The target was a YhcU family protein from Bacillaceae.

Target sequence: MKIMYAVTPEQENYMHYLLHYFYTDIFPYYFDDEQIRQFEELGILSLDHEHVTYNGTMKEAFQIISALQSLITVIEHIGEHGEHEQYEWLFERNQNILARHGITFPFQARQFTRKRVLPCSMYVPATSQWVM

Starting antibody Fv, with heavy (HC) and light (LC) chains each numbered sequentially: VH: EVQLVQSGAEVKKPGESLKISCKGSGYTFAKYGLGWVRQMPGKGLEWMGDIVSELNLIYYSEKFKVQVTISADKSISTAYLQWSSLKASDTAMYYCARGDPKYGDAFAYWGQGTLVTVSS VL: DIVMTQTPLSLSVTPGQPASISCRSSQSLTNGNGKIYLHWYLQKPGQSPQLLIYEASNRAEGVPDRFSGSGSGTDFTLKISRVEAEDVGVYYCMQNLESPITFGQGTKVEIK

Predicted structure:
Amino acid sequence: MKIMYAVTPEQENYMHYLLHYFYTDIFPYYFDDEQIRQFEELGILSLDHEHVTYNGTMKEAFQIISALQSLITVIEHIGEHGEHEQYEWLFERNQNILARHGITFPFQARQFTRKRVLPCSMYVPATSQWVM
Amino acid sequence: EVQLVQSGAEVKKPGESLKISCKGSGYTFAKYGLGWVRQMPGKGLEWMGDIVSELNLIYYSEKFKVQVTISADKSISTAYLQWSSLKASDTAMYYCARGDPKYGDAFAYWGQGTLVTVSS
Amino acid sequence: DIVMTQTPLSLSVTPGQPASISCRSSQSLTNGNGKIYLHWYLQKPGQSPQLLIYEASNRAEGVPDRFSGSGSGTDFTLKISRVEAEDVGVYYCMQNLESPITFGQGTKVEIK
């Protein structure tokens, strides 16, 4: 049984924005198109609305949003500086918060230490094809 | 080697503001989480929140989120716990503590505590 | 929030006798990677808490081997094989699986 919750339209829109941000602005710099498509098929960072009568609270929505924001902040810091060991506990804390709410984020901090200059083909400007 | 040294005991009246401190040494202060734990007289331990100052990430227990402000000044390796308007129910011992990845991120290092007494 | 329940809340022990403290969590403290997010602390009278046992069963540095921890899932036990006068204080379990971090109510251990 998965835990779902009722949210305000604003909270729901912001959660979708944060989930989308991972797929558009983060994953393309670290994974290839095949991996990202597999993430979608596996329901990674998915809110599953089909299977739960939900009686969630504003507190639960805040926990999810805060966990997603924290993960984005940590990933962007690691990509800038390349250090990851001291931040593994932050990944674990936020992964565990998300998992409590049925949201899968099965990554380790070390997977985000080598940000590519160009994203995978999901976002490839025509001019960047010749940068090599 | 890792040490956490807290500011001294405080005696306050309801409605006054207060900022207590915790200075860390023997490690890279900004890169580790520093938590605050309350112990009311004769009671158990309550986690209030923590801060990772390099990332400016602050986590609060919902119970304390609107009652206190957690902050840090990483240039002097110091974390703060702050009230804008104290209540008698804020009378407690306040500890700072740091997790250690070696110990499963359990609180391995504790400050000596700051006793805050709020009475009219 | 994960509720941590300790039993007993108070123990009176004859020196040299064993003691056992139970901690039960409202949710499993083992995640999918097998890591156990349960830790034990001792607060001696007038002192700050000190870490005794981390991840259910591992002694922190400097902790005597008369202290041992066991358990998994939702049920955990701290044992003291032979209680000494210096072991007096309040024992707490703590979970750090998720925020907020929560402690048990504490178990006061005294010498009778």
């Amino acid at each position: 049984m998965k835990i779902m919750y009722a949210v305000t339209p604003e909270q729901e829109n912001y959660m979708h924005y944060l989930l989308h941000y991972f797929y558009t602005d983060i994953f393309p710099y670290y994974f290839d198109d095949e991996q990202i498509r597999q993430f979608e098929e596996l329901g990674i960072l998915s809110l599953d609305h089909e299977h739960v009568t939900y009686n969630g609270t504003m507190k639960e929505a805040f926990q999810i949003i805060s966990a997603l924001q924290s993960l984005i902040t940590v990933i962007e810091h690691i990509g800038e500086h390349g250090e990851h060991e001291q931040y593994e506990w932050l990944f674990e804390r936020n992964q565990n918060i998300l998992a409590r709410h049925g949201i899968t984020f099965p990554f380790q901090a070390r997977q985000f230490t080598r940000k590519r200059v160009l994203p995978c083909s999901m976002y490839v400007p025509a001019t960047s094809q010749w940068v090599m | 080697e890792v040490q956490l040294v807290q500011s001294g005991a405080e005696v306050k009246k309801p409605g006054e503001s207060l900022k207590i401190s915790c200075k860390g040494s023997g490690y890279t202060f900004a890169k580790y989480g520093l938590g605050w734990v309350r112990q009311m007289p004769g009671k158990g331990l309550e986690w209030m929140g923590d801060i990772v100052s390099e990332l400016n990430l602050i986590y609060y227990s919902e119970k304390f989120k609107v009652q206190v402000t957690i902050s840090a000044d990483k240039s002097i390796s110091t974390a703060y716990l702050q009230w804008s308007s104290l209540k008698a129910s804020d009378t407690a011992m306040y500890y700072c503590a740091r997790g250690d990845p070696k110990y499963g991120d359990a609180f391995a290092y504790w400050g000596q505590g700051t006793l805050v007494t709020v009475s009219s | 929030d994960i509720v941590m329940t300790q039993t007993p809340l108070s123990l009176s022990v004859t020196p040299g006798q064993p003691a056992s403290i139970s901690c039960r969590s409202s949710q499993s403290l083992t995640n999918g990677n097998g890591k156990i997010y349960l830790h034990w602390y001792l607060q001696k009278p007038g002192q700050s808490p000190q870490l005794l046992i981390y991840e259910a069963s591992n002694r922190a540095e400097g902790v005597p081997d008369r202290f041992s921890g066991s358990g998994s899932g939702t049920d955990f036990t701290l044992k003291i094989s032979r209680v000494e006068a210096e072991d007096v204080g309040v024992y707490y379990c703590m979970q750090n699986l998720e925020s907020p971090i929560t402690f048990g109510q504490g178990t006061k251990v005294e010498i009778k």

All structures and binding outcomes described here were computed, not measured.

The first mutant carried HC N56G, at a CDR-H2 position with no stable contact to the target. The replacement was predicted to be harmless, and the starting design remained the incumbent. Glycine made no lasting contact either, suggesting that this side chain contributed little.

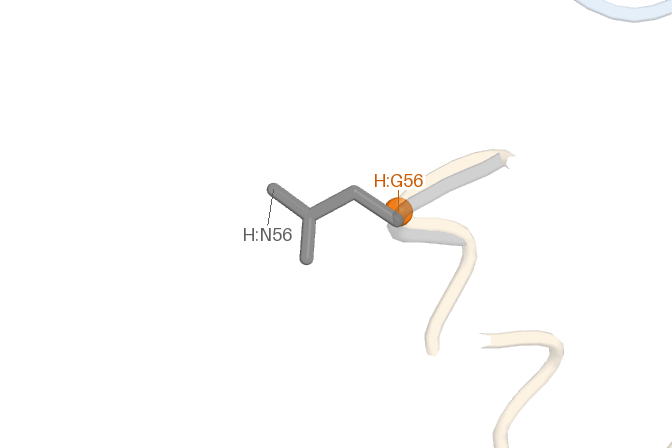
HC N56G, with the old side chain gray and the new residue orange; target residues, blue in close-ups, were too distant to draw. The close-ups each come from a single predicted structure, whose polar contacts are dashed; the text goes by what most predictions agree on, which may be fewer bonds.

The next mutant combined HC G33S in CDR-H1 with LC L97M in CDR-L3. The glycine had only grazed target W89, while the leucine lay against target N96 and made a backbone hydrogen bond to it. Predicted affinity rose, and the pair entered the incumbent. Serine packed against W89, and methionine kept both N96 interactions while reaching target R100. Either gain in packing could have helped, but the two were not separated.

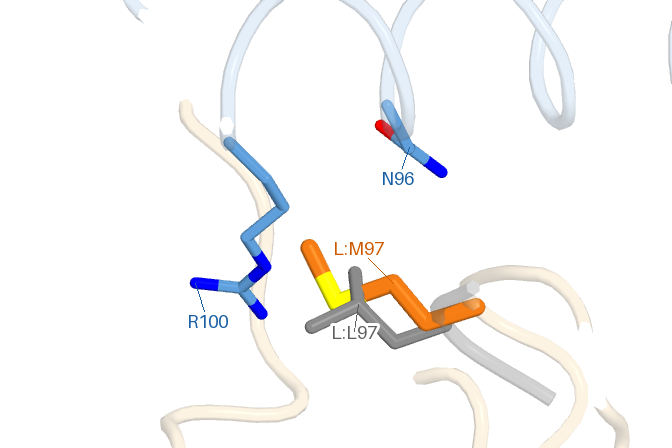
LC L97M with target N96 and R100.

LC E98R reversed the charge of a CDR-L3 glutamate that rested against target R100 and formed a salt bridge with it. The calculation strongly disfavored this mutant. No reliable pose emerged, although repulsion between the two arginines was a plausible cause.

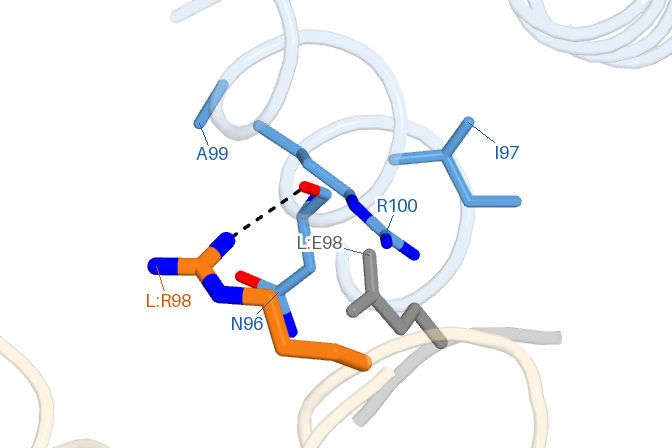
LC E98R with target N96, I97, A99 and R100.

HC S33Y/L55F put aromatic rings in place of the serine touching target W89 and a CDR-H2 leucine touching target H77 and Y87. Predicted affinity was far lower. The complex could not be modelled with confidence; one or both rings may have been too bulky for the space.

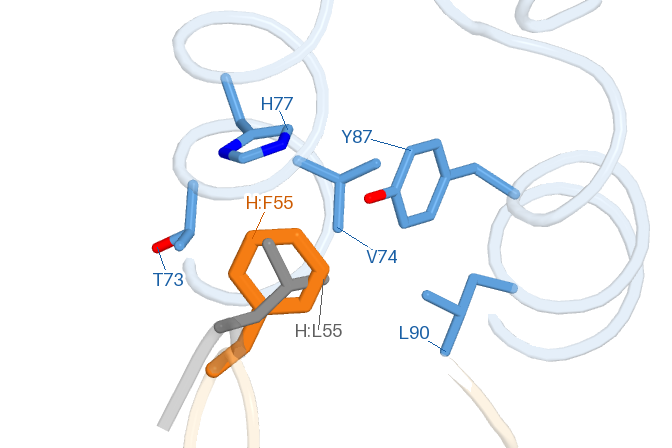
HC L55F with target T73, V74, H77, Y87 and L90.

HC K31L changed a CDR-H1 lysine that formed a salt bridge with target E83 and met target Q86 through packing and a backbone hydrogen bond. The replacement was predicted to be very harmful. With no trustworthy pose, the reason stayed uncertain, but leucine may have suited these polar neighbors poorly.

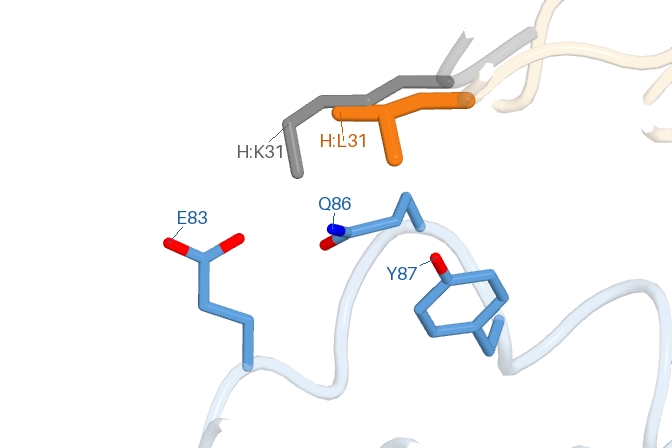
HC K31L with target E83, Q86 and Y87.

LC S28M/N31Y altered CDR-L1, where the serine made a backbone hydrogen bond to target R100 and the asparagine brushed target N96. Predicted affinity fell. Tyrosine packed against target A99, but methionine found no steady partner, and a salt bridge between LC D1 and target K59 disappeared. The new packing apparently did not repay the lost polar interactions.

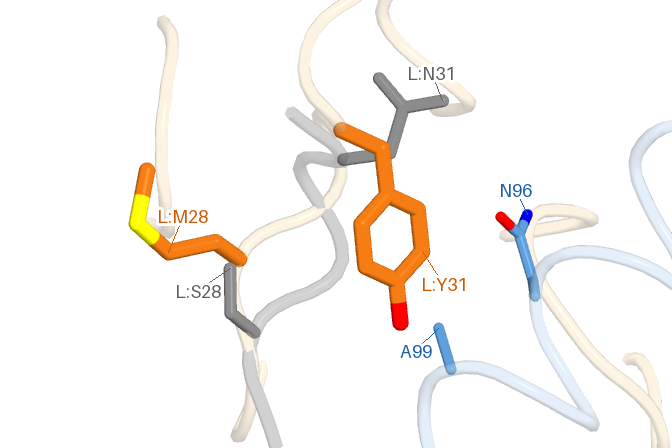
LC S28M/N31Y with target N96 and A99.

LC E98V exchanged the glutamate paired with target R100 for a small, branched hydrophobic residue. Predicted affinity rose sharply, and this mutant became the incumbent. Valine gave up the salt bridge but packed against target N96, I97 and R100, so nonpolar contact seemed to be worth more than the charge pair in this background. Elsewhere, target Y87 gained a backbone hydrogen bond from HC K31 and packing from HC V52. HC K31 also lost its salt bridge to target E83, which therefore appeared dispensable.

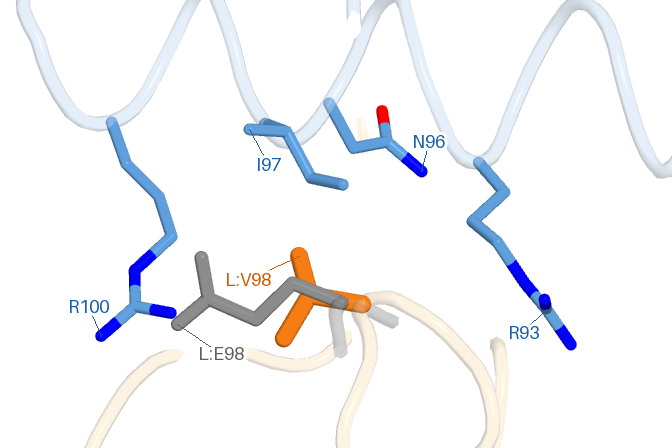
LC E98V with target R93, N96, I97 and R100.

LC M97D/V98W replaced both the methionine on target N96 and the valine spanning target N96, I97 and R100. The pair was heavily disfavored by the calculation. Aspartate retained only the backbone hydrogen bond, and tryptophan, despite its size, packed against N96 alone. Lost packing was the likely cost, both here and where the HC met target Y87 and W89.

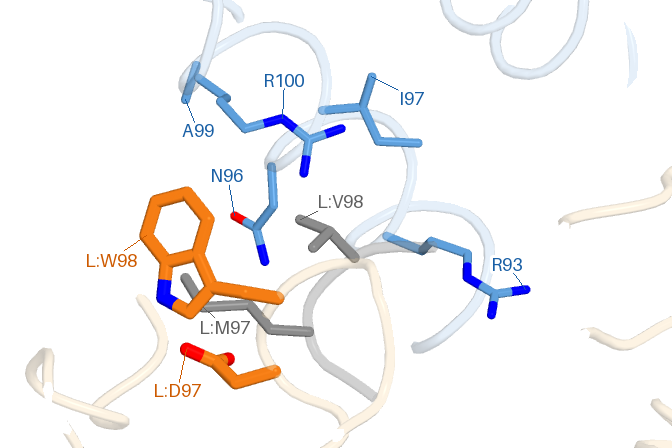
LC M97D/V98W with target R93, N96, I97, A99 and R100.

Another mutant joined HC K31G to LC V98L. The lysine had leaned on target Q86 and made backbone hydrogen bonds to Q86 and Y87, while the valine touched target N96, I97 and R100. Predicted affinity fell steeply. Glycine kept only the bond to Q86, and leucine no longer reached R100. A looser CDR-H1, a poorer fit of leucine, or both could have been responsible.

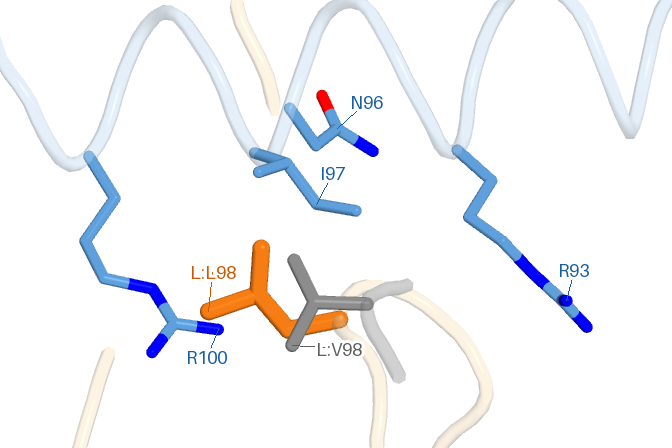
LC V98L with target R93, N96, I97 and R100.

LC M97F/S99N changed the methionine on target N96 and a CDR-L3 serine in marginal contact with target R93, I97 and R100. The combination was predicted to be very harmful. Asparagine hydrogen-bonded to R93 and packed against I97, but LC V98 lost its own contact with I97, and phenylalanine lacked the backbone bond to N96. The new residues may together have shifted the loop out of position.

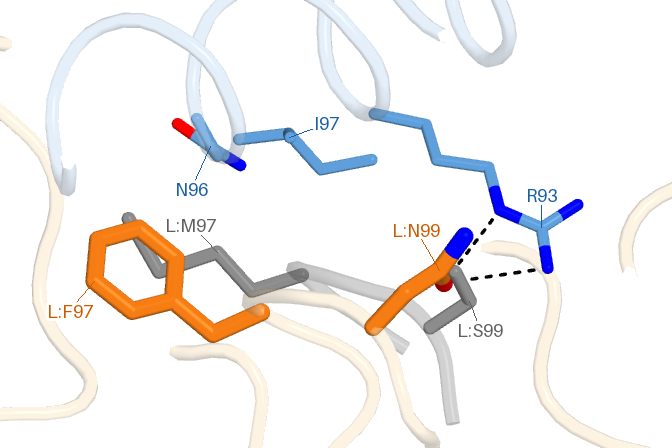
LC M97F/S99N with target R93, N96 and I97.

HC D105N removed the charge from a CDR-H3 aspartate lying against target W89. The replacement was predicted to be helpful and was carried into the incumbent. Asparagine kept the W89 contact, while LC K35 gained packing against target E92, HC K65 met target F62, and LC Q27 hydrogen-bonded to target R100. The aspartate had been near E92 in the starting model, so relief of repulsion was a possible reason, though that close approach had already gone in an earlier incumbent.

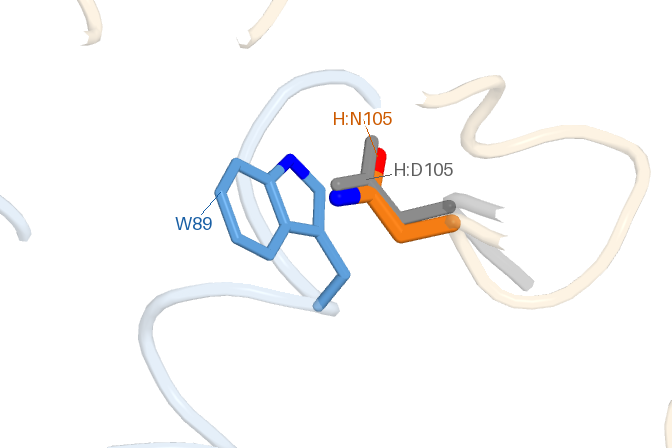
HC D105N with target W89.

HC N56G was then made in this background, where the asparagine still had no regular partner on the target. Predicted affinity was essentially unchanged, and the incumbent stayed. Glycine again remained clear of the target.

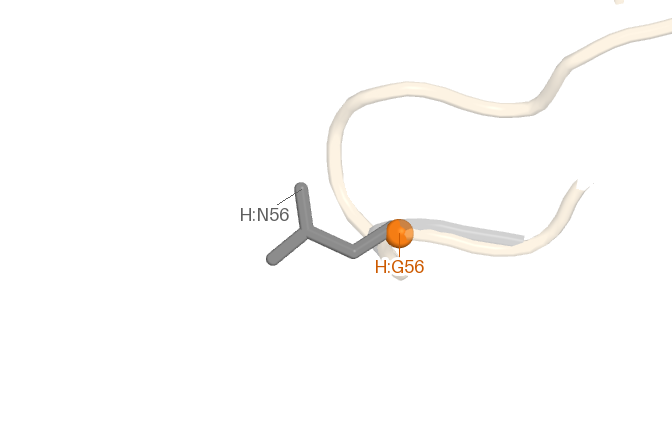
HC N56G, with no target residue near enough to draw.

LC S99T added a methyl group to the serine that lightly touched target R93 and I97. The calculation neither favored nor disfavored it, and it was not kept. Threonine packed against R93, and LC D1 formed a salt bridge with target K59, but these extra contacts evidently added little.

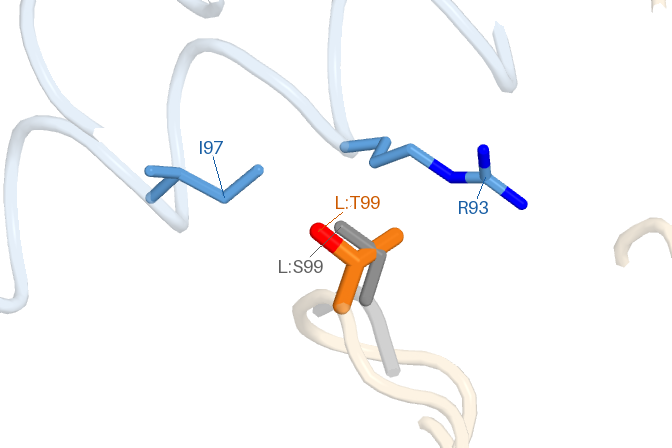
LC S99T with target R93 and I97.

HC A30P placed proline in CDR-H1, where alanine just skimmed target Y87. It was predicted to be harmless, leaving the incumbent in place. Proline touched Y87 just as lightly, suggesting that the loop tolerated its constrained backbone. The contact between HC K65 and target F62 vanished at no apparent cost.

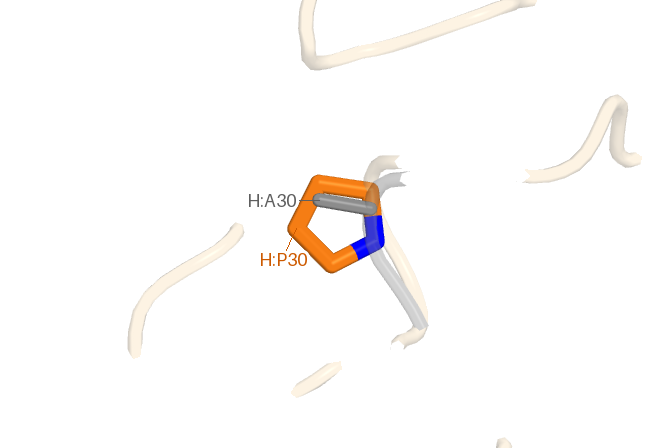
HC A30P, with no target residue close enough to show.

LC M97K/V98E introduced opposite charges in place of the methionine on target N96 and the valine on target N96, I97 and R100. Predicted affinity hardly moved, and the pair was not adopted. Lysine preserved both N96 interactions, and glutamate restored the salt bridge to R100. Given valine's earlier large advantage over glutamate, the contacts did not explain this tie; the lysine or the changed background may have compensated.

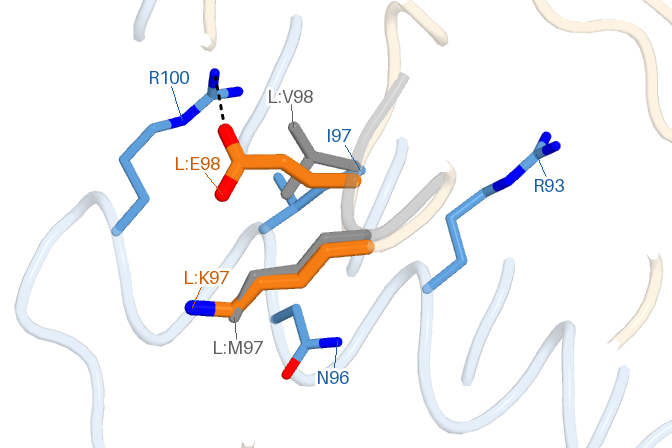
LC M97K/V98E with target R93, N96, I97 and R100.

LC M97F on its own replaced the methionine that packed against target N96 and made a backbone hydrogen bond to it. It was predicted to be harmless, and the incumbent was retained. Phenylalanine kept both interactions, although LC Y37 lost its hydrogen bond to N96. The earlier penalty for LC M97F/S99N therefore probably came from the asparagine or the combination, with the caveat that the backgrounds differed.

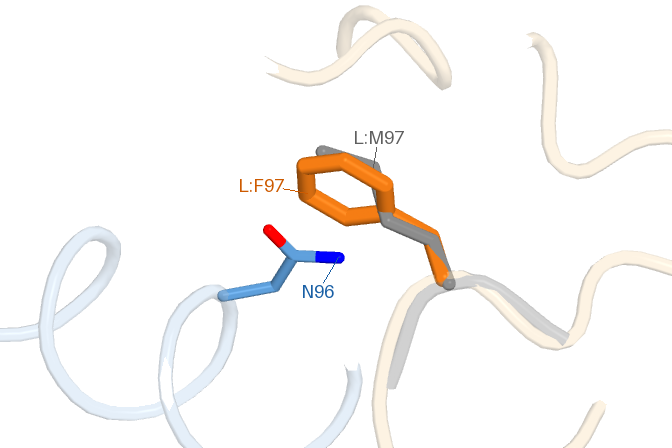
LC M97F with target N96.

The best design overall carried HC G33S/D105N and LC L97M/E98V. Its predicted affinity was far higher than that of the starting design, and its interface was modelled with confidence.

Final sequence: VH: EVQLVQSGAEVKKPGESLKISCKGSGYTFAKYSLGWVRQMPGKGLEWMGDIVSELNLIYYSEKFKVQVTISADKSISTAYLQWSSLKASDTAMYYCARGDPKYGNAFAYWGQGTLVTVSS VL: DIVMTQTPLSLSVTPGQPASISCRSSQSLTNGNGKIYLHWYLQKPGQSPQLLIYEASNRAEGVPDRFSGSGSGTDFTLKISRVEAEDVGVYYCMQNMVSPITFGQGTKVEIK

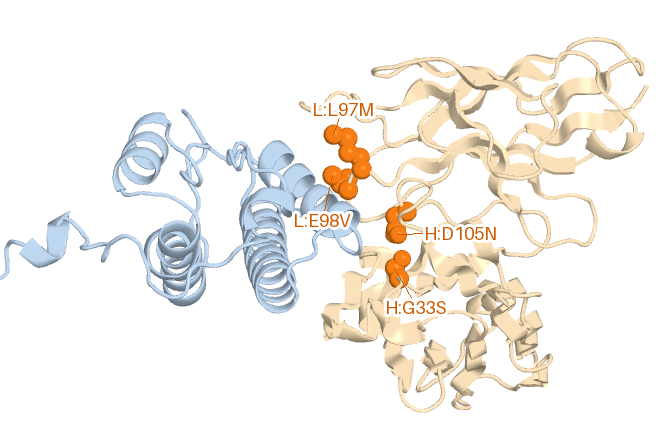
The final complex, with the target pale blue, the binder pale orange and the side chains that differ from the start as orange spheres.

The predictions favored a binder that fitted closely against the target's helical stretch from W89 to R100. In CDR-L3, this meant a compact hydrophobic valine at LC 98, against target N96, I97 and R100, although glutamate did as well when paired with lysine at LC 97. LC 97 accepted varied side chains that kept both the packing and the backbone bond to N96, and LC 99 accepted serine or threonine. Beside target W89, neutral asparagine was preferred to aspartate at HC 105, and a small serine at HC 33 was part of a favored pair.

The rest of the modelled interface relied largely on original residues. HC K31 held target Q86 and Y87, HC D50 paired with target R93, and HC Y59 hydrogen-bonded to target S70 and N94. HC V52, E54, L55 and L57 covered the surface around target T73, H77 and Y87, while LC K35 and Y37 engaged target E92.

The calculation argued most directly against arginine at LC 98 and leucine at HC 31. It also disfavored, though only as pairs, aromatic rings at HC 33 and 55, LC S28M/N31Y, LC M97F/S99N, and larger hydrophobic residues at LC 98 combined with LC M97D or HC K31G.